# Reshaping a minibinder against a Sphingobium DUF1330 protein

The target is a DUF1330 domain-containing protein from Sphingobium: MNGYLLFIFHEILDRDALVQYWLGLDAAIEGHAEEVISYGAIDRLEGTGDVEAVHLLRFPSFDAAKAWYQSDAYQALRPLVQKGARYFSAVLDGGRWTDAKDRMPHTIGRTRKAA

The starting design is a 94-residue minibinder: SAAVASVVRRIRIFIQIGDIFLDVRFHWLRQLAEAGDDDGERARLRRKAERARQIAEDNLDAAEDLLQELKDMGQAGSEDARRIRRRLRQVRSR

Computed backbone of the complex, before any changes:
């Protein structure tokens, strides 16, 4: 079952810090994650809160996403994004294509072998 | 008005994100210009630069669309619209 790491950027605070963050992030995600959403245009429909940009990363598993977030490579970049933006991030458990058979108990273990 | 101010703020955000990703693109282009004759590395650097260009273009295009909406709201001659047009021209000339 795929894992996802979601970043929602609410407000840009320091442009140069974000440039450095995104330059470093390229190397940190290479070979570990696939970019599903990469800062594309947003048509806001409803709800509260500003959303300026979205970055969505896909990992082989929920645990792989968590381990990547906790890795030295990503943690070294955190000061840059914390200076650069007001943002929200979360690891999401998002079964493949919402396929119900992949979420049934007999299939849950198929993607458990994350590192 | 509040509606006008909201549209102006959204346009400025798109321009800012576009401008940021042009900086990212130019970083990769500089790396490419200094790269040796490793075809794999050069291809990788080109893909990174092109990706950043696409992100920048998508955001700048969204800014242009909202600028047209701002004009349709009667703001074509406003100071905000003039500043936005000038900023868009500046960023797109990069």
């Amino acid at each position: 079952m795929n894992g996802y790491l979601l970043f929602i950027f609410h407000e840009i605070l320091d442009r140069d810090a974000l440039v450095q963050y995104w330059l470093g992030l390229d190397a940190a995600i290479e070979g570990h994650a696939e970019e599903v959403i990469s800062y594309g245009a947003i048509d806001r429909l409803e709800g509260t809160g500003d959303v300026e940009a979205v970055h969505l990363l896909r990992f082989p598993s929920f645990d792989a996403a968590k381990a990547w977030y906790q890795s030295d490579a990503y943690q070294a970049l955190r000061p840059l994004v914390q200076k650069g933006a007001r943002y929200f991030s979360a690891v999401l458990d998002g079964g493949r294509w919402t396929d119900a058979k992949d979420r049934m108990p007999h299939t849950i273990g198929r993607t458990r072998k994350a590192a | 008005s509040a509606a006008v101010a909201s549209v102006v703020r959204r346009i400025r955000i798109f321009i800012q994100i576009g401008d940021i990703f042009l900086d990212v693109r130019f970083h990769w282009l500089r790396q490419l210009a200094e790269a040796g004759d490793d075809d794999g590395e050069r291809a990788r650097l080109r893909r990174k630069a092109e990706r950043a260009r696409q992100i920048a273009e998508d955001n700048l295009d969204a800014a242009e669309d909202l600028l047209q909406e701002l004009k349709d709201m009667g703001q074509a001659g406003s100071e905000d619209a003039r500043r936005i047009r000038r900023r868009l021209r500046q960023v797109r000339s990069r």

The site on the target mixes nonpolar residues (I12, V19, W22, L23, Y39, A41, I42) with acidic ones (D26, E30, E35, D43, D50, E52) and the basic R15 and R44. The binder meets it mainly through its first and second helices.

Every structure and outcome here is a computed prediction, with no binding experiment behind it. Each step is compared with the baseline, the best design up to that point.

## Q16N

How would binding shift if the binder took on Q16N? It is predicted to weaken, so Q16 stays.

In the first helix, Q16 rests against target I12. Asparagine keeps the amide but is a carbon shorter and only grazes I12, which suggests that reach matters here. Binder R87 also ends up near the like-charged target R15.

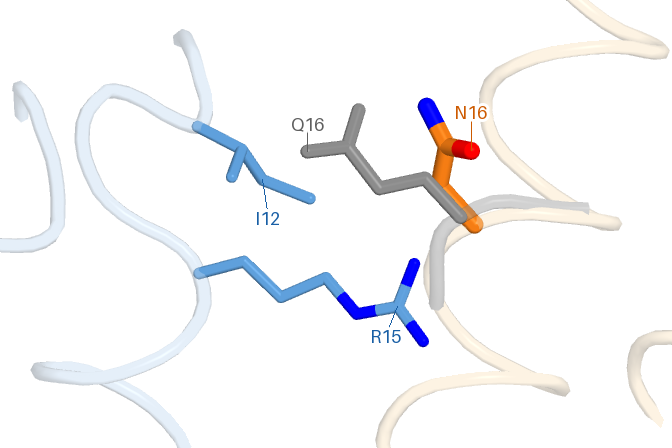
Q16N is shown with target I12 and R15, with the old side chain gray, the new one orange and target residues blue. Here and below, any dashes link polar atoms that lie close in one sampled model; the text goes by what most predictions agree on, which may be fewer bonds.

## I20N and D65G

Does pairing I20N with D65G favor or disfavor binding? It strongly disfavors predicted binding, and both are dropped.

Binder I20, in the first helix, lies against target R15 and W22, while D65, in the second, has no consistent partner. The variant cannot be placed reliably on the target. A polar amide may suit the W22 surface poorly, and glycine may loosen its helix, but the effects cannot be separated.

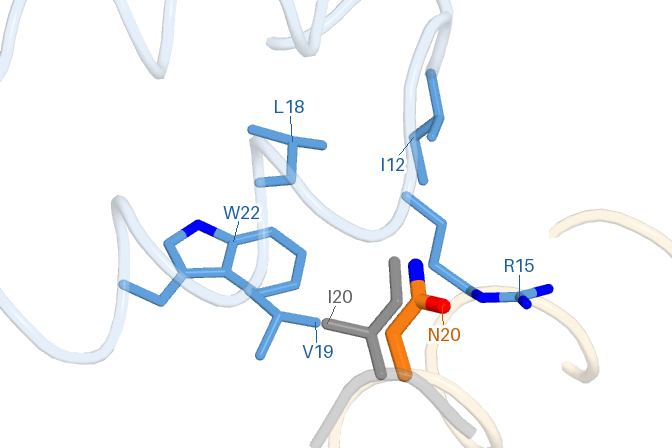
I20N is shown with target I12, R15, L18, V19 and W22.

## I17P and I55M

Do I17P and I55M give better affinity than the baseline has? No, predicted affinity is far poorer, and the baseline stands.

Binder I17 skims target I12, E52 and A53, and I55 leans on target Y39 from the second helix. No dependable complex emerges after the substitutions. Proline lacks the backbone NH that a helix needs and plausibly distorts the first helix, although methionine may contribute too.

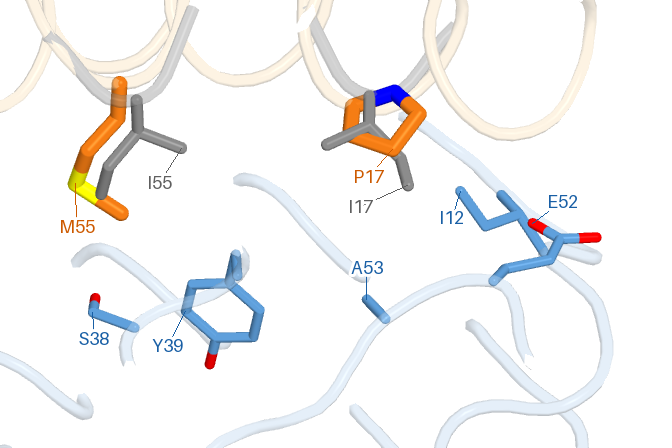
I17P and I55M appear with target I12, S38, Y39, E52 and A53.

## D19A and F21R

Would you expect D19A and F21R to help the binder engage the target? No, they are expected to hinder it, and neither is kept.

Both sit in the first helix. D19 forms a salt bridge with target R15, where alanine offers only a backbone hydrogen bond. F21 touches target W22 and Y39, whereas arginine keeps just W22. Binder I17 picks up Y39, apparently without making up for the lost charge pair and aromatic ring.

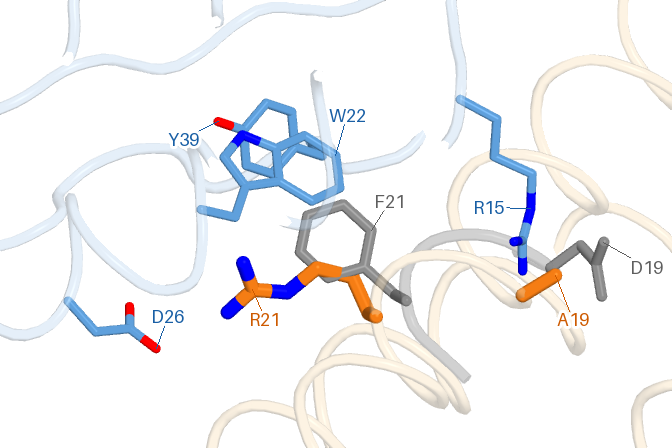
D19A and F21R appear with target R15, W22, D26 and Y39.

## W28R

What would W28R do to binding? In the prediction it hardly shifts, so the baseline holds.

W28, in the first helix, covers target L23 and D26. Arginine stays against L23, hydrogen-bonds to its backbone and forms a salt bridge with D26. Binder K48 also settles against D26, but binder R44 loses its bridge to target E30. The gains and losses may cancel.

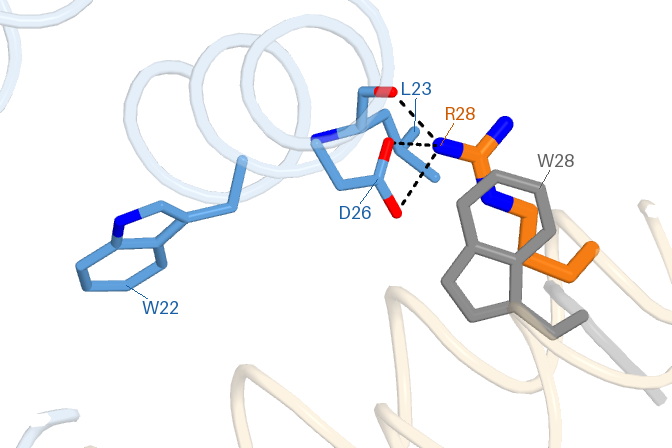
W28R is drawn beside target W22, L23 and D26.

## I17N and I20V

Do I17N and I20V work for binding or against it? They work against it in the model, and both isoleucines remain.

Binder N17 only brushes target I12 and A53, and V20 retains the contacts with target R15 and W22. Binder D19 adds packing against R15. These small differences do not explain the decline well, though the loss of nonpolar bulk is a possible cause.

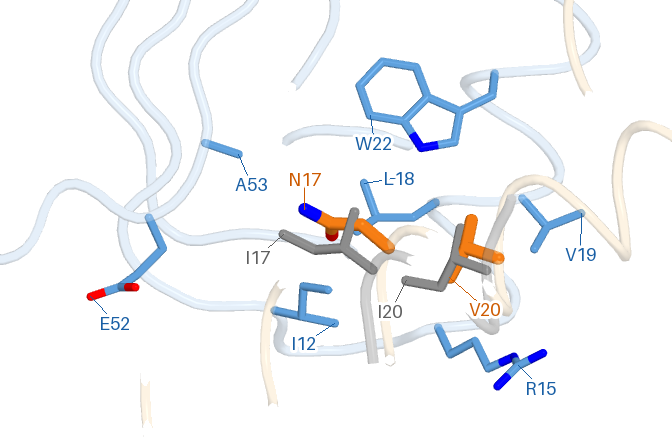
I17N and I20V are shown among target residues including I12, R15, W22, E52 and A53.

## I13N and W28R

Is affinity better with I13N and W28R? No, computed affinity is about equal, and the pair is set aside.

At position 13 of the first helix, asparagine meets target E52 as isoleucine does, so a large nonpolar group seems unnecessary. R28 again bonds to target D26 and the L23 backbone. Added packing, by binder I17 on target I12 and binder K48 on D26, brings no clear benefit.

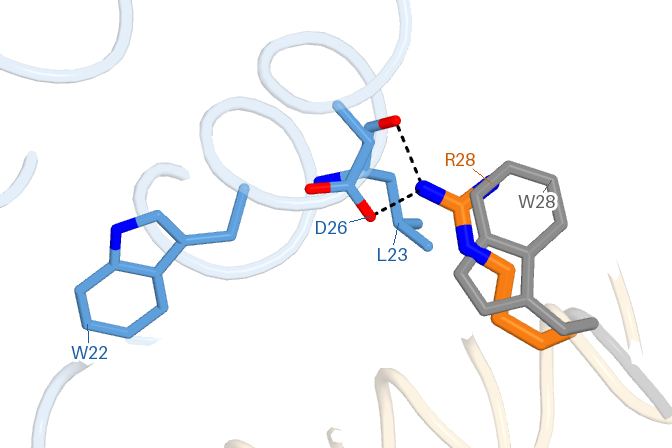
W28R is shown with target W22, L23 and D26.

## K48L

Should K48L help the binder engage the target? Yes, it is predicted to help, and it enters the baseline.

K48, in the second helix, forms salt bridges with target D26 and E30. Leucine gives them up and simply rests against D26, so the contacts alone do not explain the gain. Exposed salt bridges often contribute little, and the less flexible, helix-friendly leucine may cost less to hold in place.

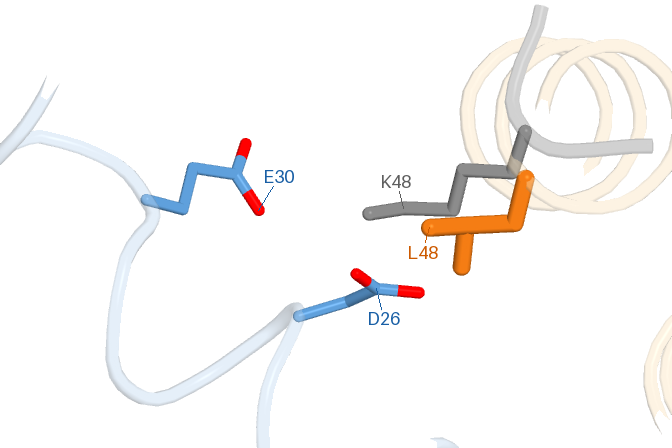
K48L appears beside target D26 and E30.

## H27I and L48R

How would binding respond to H27I with L48R? It is expected to stay about the same, so H27 and L48 remain.

Isoleucine takes over histidine's contact with target L23 from the first helix. R48 keeps the packing against target D26 and restores a bridge to E30. That bridge brings no evident advantage, but neither does this pair show that positive charge at 48 is harmful.

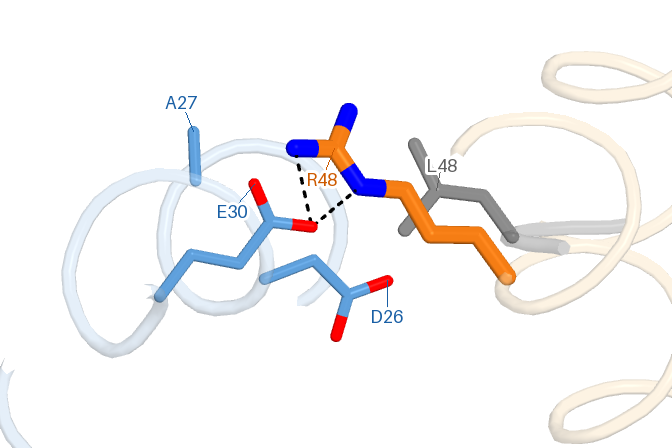
L48R is drawn with target D26, A27 and E30.

## R9L and R10E

Do R9L and R10E favor or disfavor binding? They disfavor modelled binding and are discarded.

Early in the first helix, leucine removes the salt bridge from R9 to target D50. R10 lightly touches target I42, D43 and R44, whereas E10 lies against target R44. Binder Q16 gains a hydrogen bond to target E52. Even so, making this stretch more negative may suit the nearby acidic residues poorly.

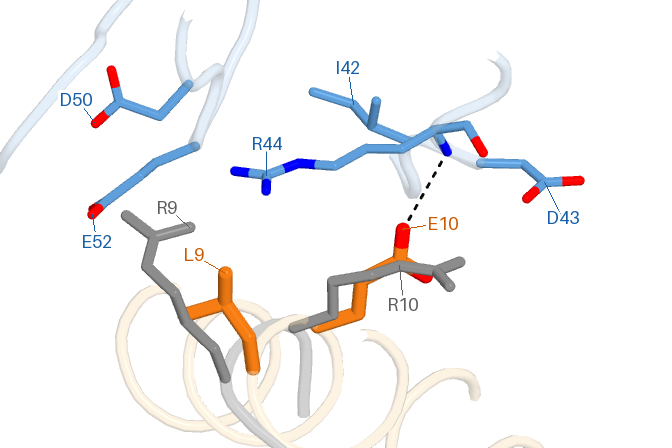
R9L and R10E appear with target I42, D43, R44, D50 and E52.

## Q16K and W28R

Do Q16K and W28R improve on the baseline's affinity? Yes, predicted affinity is better, and both are carried forward.

Where Q16 rests on target I12, K16 forms a salt bridge with target E52. R28 keeps tryptophan's contact with target L23 and adds bonds to its backbone and to D26. Binder F14 now reaches target I42, and binder I17 presses on E52.

W28R alone is neutral in an earlier step, which hints at K16. That baseline still has K48 beside target D26, however, so the credit stays with the pair.

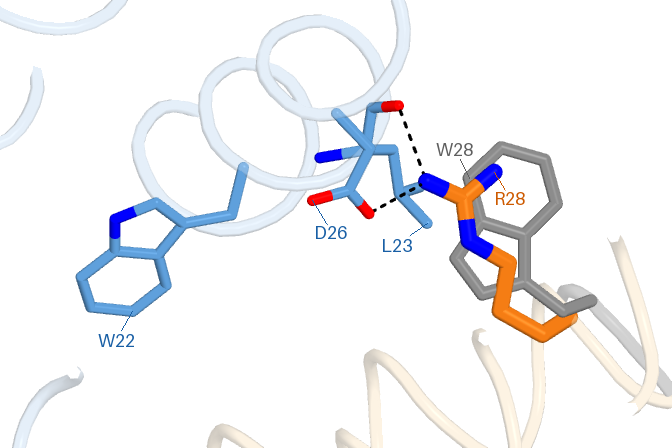
W28R appears alongside target W22, L23 and D26.

## I17R and I20N

Would you expect I17R and I20N to aid engagement? No, they are predicted to hinder it severely, and the baseline is unchanged.

Binder I17 lies against target E52, and I20 against target I12, R15 and W22. Arginine might seem a natural partner for E52, yet the variant finds no convincing placement. Together with the earlier steps at 17 and 20, this suggests that the middle of the helix needs nonpolar packing.

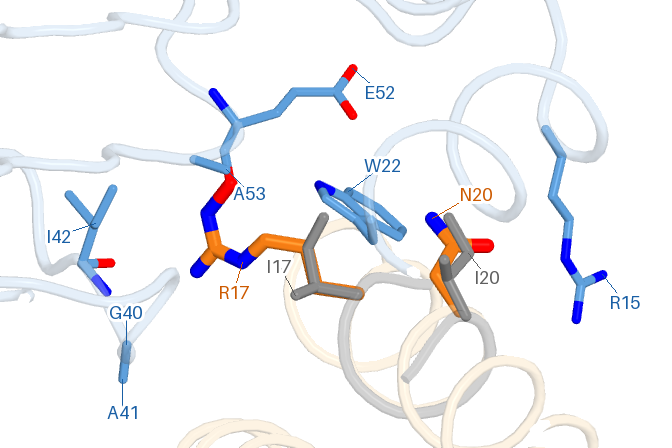
I17R and I20N are shown among target residues including R15, W22, A41, E52 and A53.

## F21V and D23Q

How would binding shift with F21V and D23Q? It is expected to weaken, so neither is adopted.

Valine touches target W22 but loses the Y39 contact that phenylalanine makes. Nearby on the first helix, Q23 replaces a salt bridge to target R15 with a hydrogen bond and meets target V19. Either loss could matter, and relief of the like-charge approach between binder R87 and R15 does not compensate.

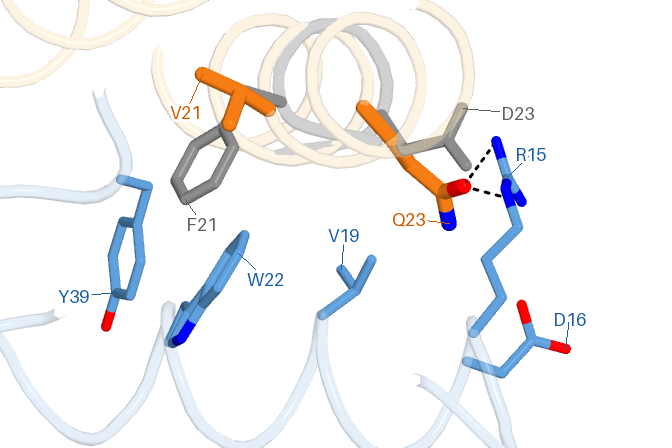
F21V and D23Q appear with target R15, D16, V19, W22 and Y39.

## R9A and R94K

Do R9A and R94K favor binding or disfavor it? They do neither in the prediction, and both arginines stay.

A9 gives up the bridge to target D50, while K94, at the binder's tail, still holds a positive charge near target R15. The D50 bridge therefore looks dispensable. This casts suspicion on R10E in the earlier pair, although leucine and alanine at 9 need not behave alike.

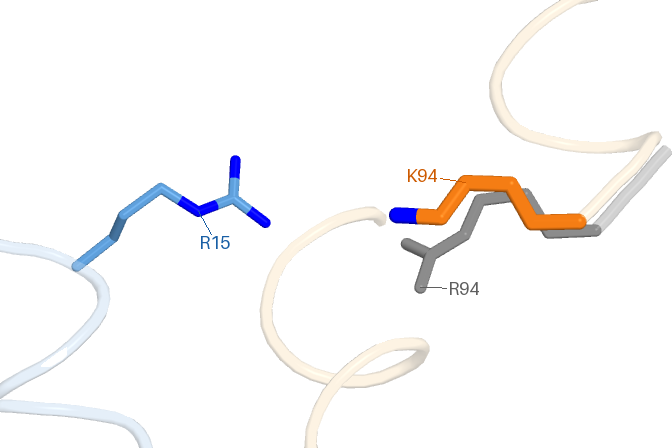
R94K is drawn beside target R15.

## R28Q and R94V

Do R28Q and R94V raise affinity above the baseline's? No, modelled affinity is about equal, and the baseline holds.

Q28 stays against target L23 but loses the backbone hydrogen bond and the bridge to D26. V94 removes a positive charge near target R15, and binder R87 is no longer close to it either. Binder D58 gains packing and a hydrogen bond at target A41. These changes may offset one another, or each may matter little.

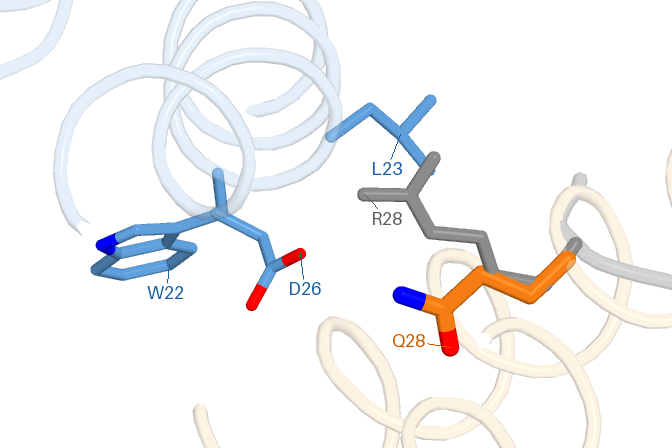
R28Q is shown with target W22, L23 and D26.

## I13A and R51K

Would I13A and R51K help the binder engage the target? Yes, they are predicted to help, and both are kept.

A13 still touches target E52, and K51, in the second helix, preserves arginine's bridges to target D26 and E35. The differences lie elsewhere. Binder I17 moves from E52 onto target I12 and A53, binder R44 packs against target E30, and binder R87 leaves target R15. Smaller side chains may let the helices seat better, but neither substitution is tested alone.

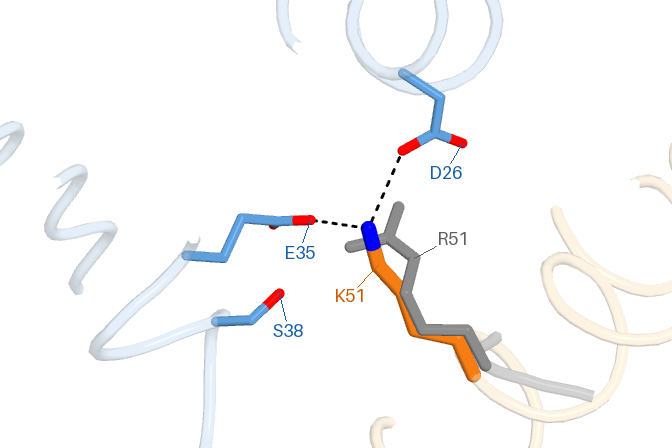
R51K appears with target D26, E35 and S38.

## The resulting design

The best design carries I13A, Q16K, W28R, K48L and R51K: SAAVASVVRRIRAFIKIGDIFLDVRFHRLRQLAEAGDDDGERARLRRLAEKARQIAEDNLDAAEDLLQELKDMGQAGSEDARRIRRRLRQVRSR

It is predicted to bind far better than the starting design, and its interface is modelled with confidence.

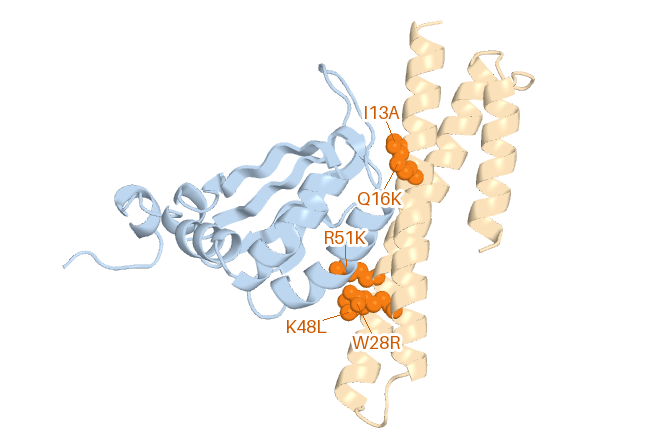
The whole final complex shows the target in pale blue and the binder in pale orange, with side chains that differ from the start as orange spheres.

## What this target wants from a binder

The predictions favor a nonpolar center on the binder's first helix: I17 against target I12 and A53, I20 against target I12, R15 and W22, and an aromatic F21 spanning target W22 and Y39. Binder F14 and I55 extend this packing across target S38, Y39, A41 and I42. The evidence comes from paired substitutions, so it supports the patch more firmly than any single residue.

Around that center, the favored design matches charges. Binder D19 and D23 face target R15, while binder R10, K16 and K51 face target D43, E52 and the D26–E35 pair, respectively. Not every salt bridge appears necessary: leucine outperforms lysine at binder position 48, and positions 9 and 28 tolerate uncharged residues. Alanine is enough at 13.

The predictions argue against proline within the first helix, polar residues at 17 or 20, and a smaller side chain at 20. They also discourage giving up the ring at 21 along with an acidic partner for target R15, or making positions 9 and 10 net negative beside the target's acidic loops.